Biochemist: Our 83-residue minibinder covers a surface of the chromosome partitioning protein ParB, from the Bacteroidota/Chlorobiota group, made up of strands, a helix and adjoining loops.

The target sequence is: MPVATRSLIVLGFLSLPLLARGQSYTGTGHAVRDGDTIRLLRDTGQIVQVDLYGIDAPELGQPYGVKAARAVRRAVFKKRVRAVAEGRDEDGRPLFVLRVDDQVLNEQLIRTGRAWWDRPRATRDDRLRRLEQQARADHRGLWAQPDPVPPWKWRAEKEGL

The starting binder is: MSDSKEVKRIIKLLSKLSYAEKKRLMEAIRIALNTDEPPDDELPEGMSEDGEMAFYKVQWLNEEELIDVKEKLQKMIEEDEKQ

Computed backbone of the complex, before any changes:
């Protein structure tokens, strides 16, 4: 058995380049953290973190969090994906629209009730807003729960606020 | 030695896993430590939500943290095997 002495865990975090809006990574889904963050193995061999634009998925330890992560993994793991930069978070890190099999995963996660629309970062995104409204009305995914707690409130409660 | 809050949370989660789940997770950890590639396993059918959560959490650990988790998990497996 060959002896490997190196782990590739978190390699993308240490050297993220700044991307201009509209630029993209192309490659394969490599790993999933949760319902809105993955690692992508670029065709160049670089592993990068990809945070999904305009959505906020349940935290992994939150109700529905594992189900959201599973849906993302099924969609991206070892599949061809294109991540297109579409804004930045408060730390200046790029956020991405992720395309798989000619579909936009960000929108599919909202449509199927696996994430909230992230209104603060996507305030005027009418498509995400309408998809969330439809998912709520149809009680899809997390909206089938009797009183779903949004991830930003879950996080605040875990911090004791 | 890694004593991060995340490692402590993972260790608590591991204690909830069945023997079979611990063994599957150990295999995934050993692959990650011995190769530059992520584990190639499909998520096994029948894994609990706690087991699936542990799988996602260990993938995001750095090497020092992953070694710490591996050592603690191995002790748990050995304890299970004594029963």

How do they fit together?

Structural biologist: The complexes are models and the binding outcomes are predictions drawn from them, so nothing here is measured. The binder's third helix makes most of the contact. Its E52, F55 and Y56 lie against the target helix, M53 and K57 meet target L60, and W60 rests on the strands. The preceding binder loop reaches target R6, H30, R73 and K78. Each variant is compared with its parent, the best design up to that point.

Biochemist: Does the E49->W/E52->N variant retain less affinity than the start?

Structural biologist: Yes, far less is predicted. In the parent, binder E49 only grazes target V66 and K67, while E52 lies against V66 and forms a salt bridge with R70. Neutral asparagine cannot keep that charge pair, but the variant has no reliable modelled placement, and either substitution could be responsible.

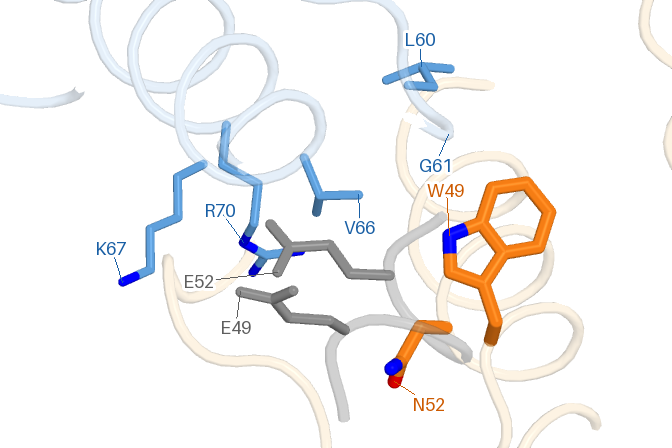
E49->W/E52->N near target V66, K67 and R70, with old side chains gray, new ones orange and target residues blue. Here and below, any dashes link polar atoms that lie close in one sampled model; only those that persist from model to model count as bonds in the text.

Biochemist: With D36->G/W60->F, would the binder hold on more firmly?

Structural biologist: No, much less firmly, the prediction says. Glycine gives up binder D36's salt bridge with target R6, and phenylalanine shrinks the ring covering target A31, V32, R33, T37, I38 and R39. The resulting complex is too uncertain to read new contacts from.

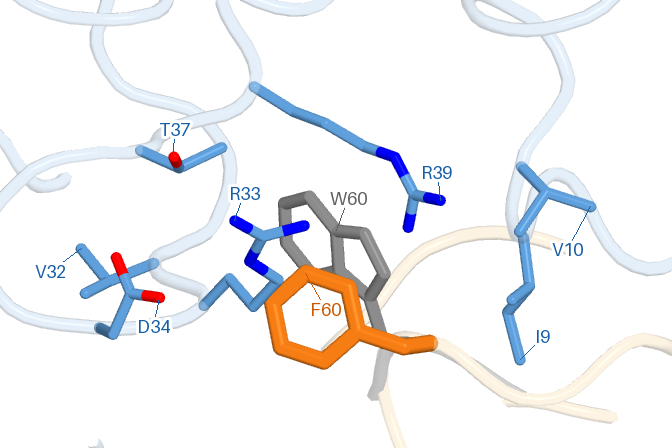
W60->F, with the variant overlaid on the parent's pose, near target V32, R33, T37 and R39.

Biochemist: Does Q59->V hurt binding?

Structural biologist: Yes, it is predicted to hurt badly. Binder Q59 only brushes target A31, V32 and R39, which hardly explains why the variant finds no dependable placement. Valine branches close to the backbone and may unsettle the third helix beside W60.

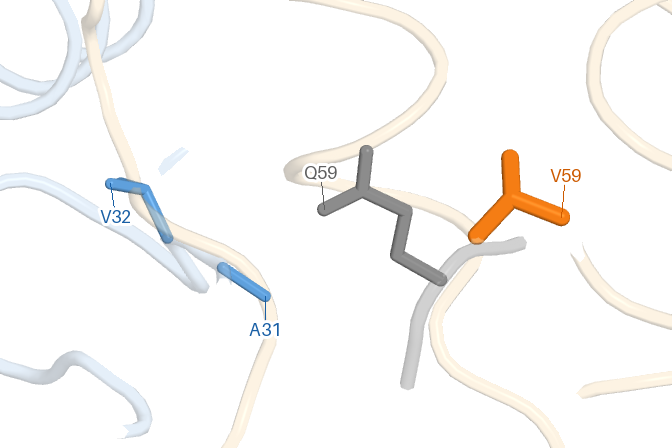
Q59->V, overlaid on the parent's pose, beside target A31 and V32.

Biochemist: Is D40->E/E52->L an upgrade?

Structural biologist: No, a large predicted downgrade. In the binder loop, D40's salt bridge with target K78 gives way to a backbone hydrogen bond from E40 to target R73. Binder L52 still touches target V66 but cannot pair with R70. Losing both charge pairs is a plausible cause, though their shares cannot be separated.

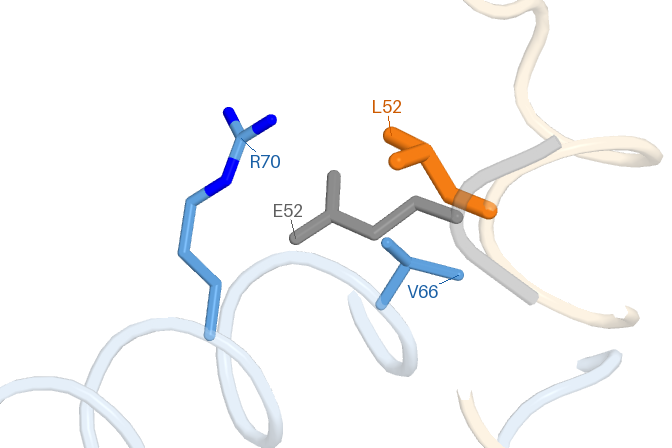
E52->L beside target V66 and R70.

Biochemist: In which direction does D36->G/E37->I push binding?

Structural biologist: Upward, in the prediction, so both carry forward. The binder loop loses its salt bridge with target R6, and G36 and I37 lightly touch target H30, whereas E37 had no consistent partner. Binder M53 also gains target V66, and W60 gains Q49. A more flexible, less acidic loop may settle more comfortably here.

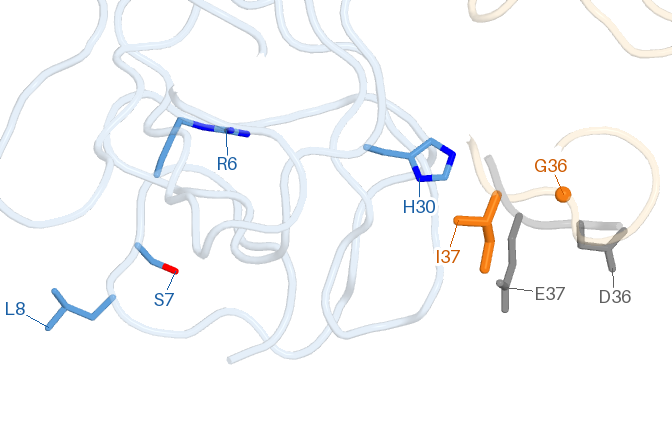
D36->G/E37->I near target R6, S7, L8 and H30.

Biochemist: Would R9->S/W60->S bind more weakly than this new parent, or more strongly?

Structural biologist: More weakly, as modelled. Binder position 9, in the first helix, has no lasting target contact either way. Serine at 60 keeps only target R33 from tryptophan's broad footprint. The binder shifts, gaining contacts through P38, L43 and Q59 while F55 leaves target R73. The missing ring is the likelier cause.

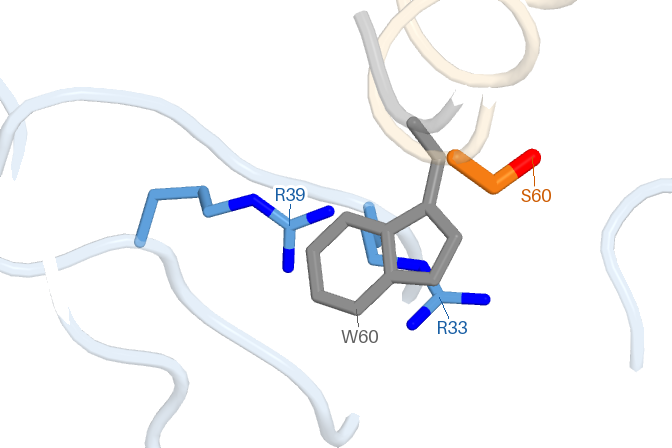
W60->S, with the parent overlaid on the new pose, beside target R33 and R39.

Biochemist: Does D40->W/E52->Q retain less affinity than the parent?

Structural biologist: Yes, its computed affinity is far lower. Binder W40 trades aspartate's contacts with target F77 and K78 for a backbone hydrogen bond to R73. Binder Q52 keeps target V66 but loses the R70 salt bridge. Binder D41 and Y56 gain contacts while M53 and F55 lose some. Again both salt bridges vanish together, suggesting that this basic surface favors well-placed acids.

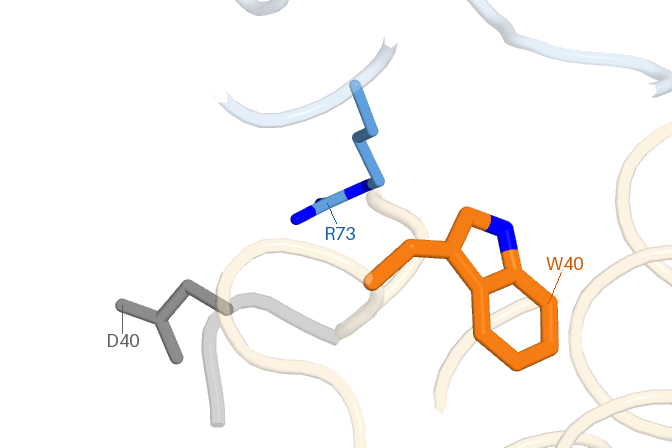
D40->W, with the parent overlaid on the new pose, beside target R73.

Biochemist: Would A32->H/W60->F give a firmer hold?

Structural biologist: No, a looser one is expected. Binder position 32, in the second helix, engages the target in neither form. F60 keeps target A31, V32, R33 and R39 but loses T37, I38 and Q49, and binder F55 slips off target R73. Reduced coverage of the strands may be the cost.

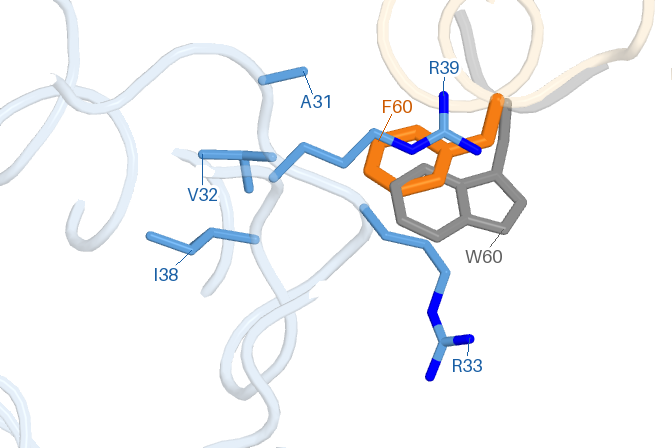
W60->F, with the parent overlaid on the new pose, near target A31, V32, R33 and R39.

Biochemist: Does Q59->M hurt binding?

Structural biologist: No, it is predicted to help, and it joins the parent. Glutamine skims target A31 and R39, and methionine only R39. Binder Y56 gains a hydrogen bond to the backbone of target R70, while M53 loses target G61 and V66. These contacts offer no clear explanation, but methionine suits helices much better than the earlier valine.

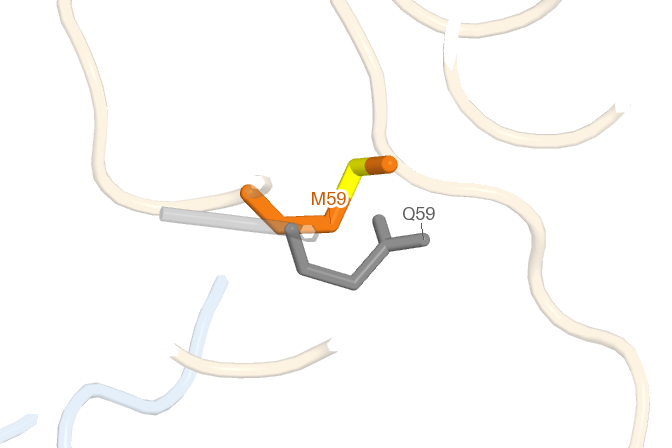
Q59->M, with no target residue near enough to be drawn.

Biochemist: Is F55->S/E63->L an upgrade?

Structural biologist: No, a steep downgrade in predicted binding. Binder F55 lies against target R73, and serine loses that contact. Position 63, in the binder's fourth helix, has no regular partner before or after. Aromatic rings sit well against arginine, so I suspect position 55, without excluding the leucine.

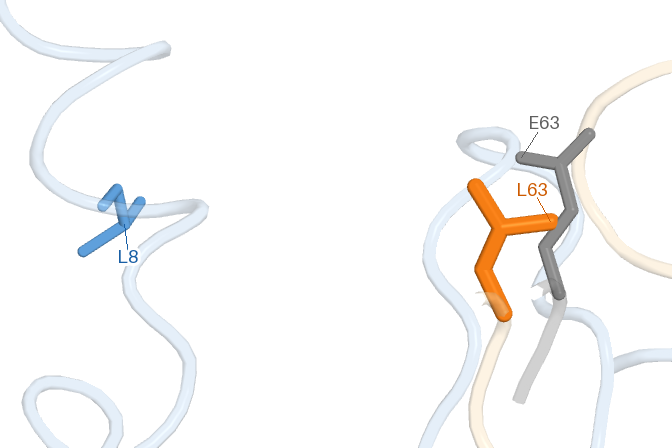
E63->L near target L8.

Biochemist: Which way does I37->E/W60->F move binding?

Structural biologist: Sharply downward, by prediction. In this parent, binder I37 rests against target H30, and W60 covers the strands with a backbone hydrogen bond to R39. The variant cannot be placed reliably, so weakened packing at both sites is only an inference.

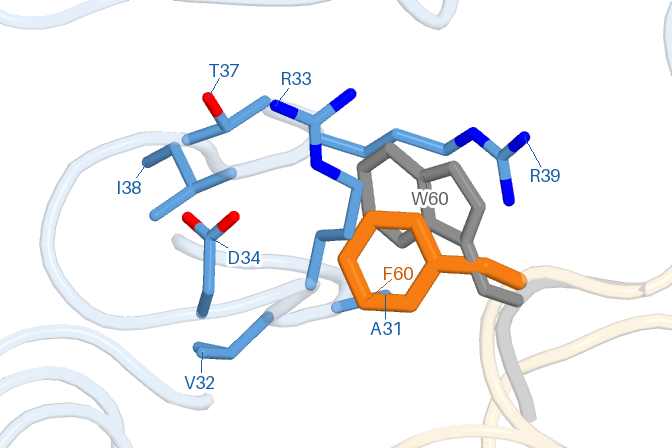
W60->F, with the variant overlaid on the parent's pose, near target A31, V32, R33 and R39.

Biochemist: Would W60->F alone be weaker or stronger?

Structural biologist: Weaker, as computed. Phenylalanine keeps the same target partners and the backbone hydrogen bond, though binder D40 loses target F77 and Y56 loses its bond to R70. The smaller ring probably buries less surface. The drop is milder than with I37->E included, suggesting that isoleucine matters too.

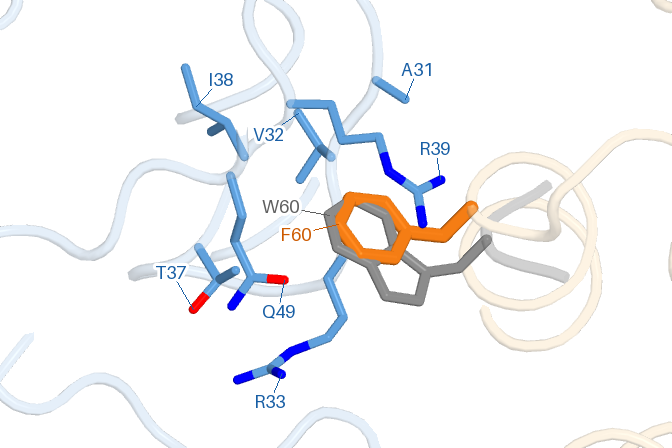
W60->F among target A31, V32, R33, T37, I38, R39 and Q49.

Biochemist: Does I11->A/W60->F retain less affinity than the parent?

Structural biologist: Yes, far less in the prediction. Binder F60 again keeps tryptophan's partners, and position 11 makes no persistent target contact with either side chain. Since W60->F alone costs less, I11->A appears to add damage, perhaps by loosening the first helix's packing within the binder.

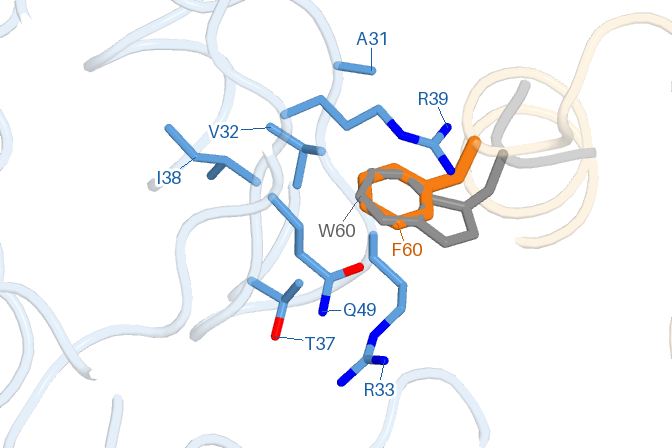
W60->F against target V32, R33, T37, R39 and Q49.

Biochemist: With P44->L/V58->I, would the binder grip more firmly?

Structural biologist: Yes, more firmly as modelled, and both are kept. In the binder loop, L44 reaches target R73, where proline made no stable contact. Binder D41 gains a salt bridge with R73 and G36 a backbone hydrogen bond to target H30, though D40 loses its packing against F77 and K78. Leucine plausibly suits arginine's hydrocarbon stem. Position 58, in the third helix, stays off the target but could help internally.

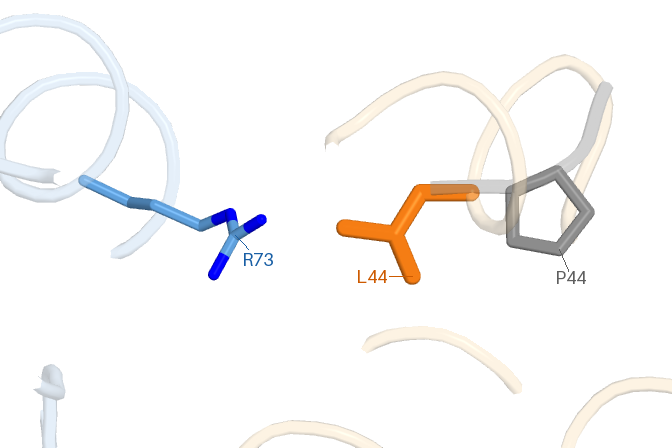
P44->L beside target R73.

Biochemist: Does E49->I hurt binding?

Structural biologist: No, predicted binding is essentially unchanged, so the parent keeps E49. Glutamate grazes target V66 and K67, while isoleucine sits more fully against V66. That nonpolar contact apparently brings little net benefit.

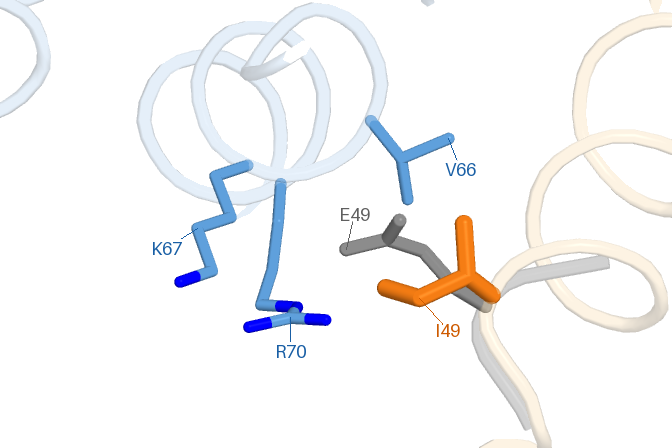
E49->I near target V66, K67 and R70.

Biochemist: Which design ranks best overall?

Structural biologist: The one carrying D36->G/E37->I/P44->L/V58->I/Q59->M, which is predicted to bind far better than the start.

Its sequence is: MSDSKEVKRIIKLLSKLSYAEKKRLMEAIRIALNTGIPPDDELLEGMSEDGEMAFYKIMWLNEEELIDVKEKLQKMIEEDEKQ

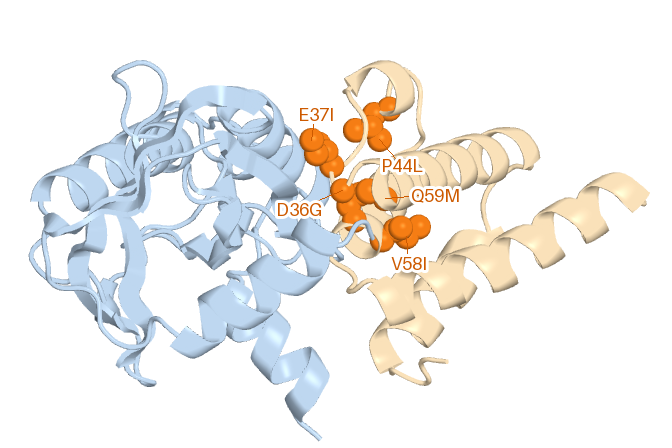
The whole final complex, with the target pale blue, the binder pale orange and side chains that differ from the start as orange spheres.

Biochemist: What does this target want from a binder?

Structural biologist: The predictions favor tryptophan at binder position 60 to cover the strands, aromatic F55 and Y56 against target R73, and M53 and K57 beside target L60. They favor acids at binder 40, 41 and 52, paired with target K78, R73 and R70 respectively, and at 40 only aspartate makes that pair among the residues tried. The binder loop does best with G36 and nonpolar I37 and L44, the last two resting on target F77 and R73 in the final model, although each arrives in a double substitution. Methionine is preferred at 59, while 49 tolerates isoleucine.

They argue against shrinking W60 or putting valine at 59. Less directly, they also disfavor neutralizing E52, removing the ring at 55, or trimming binder I11, even though it lies outside the interface.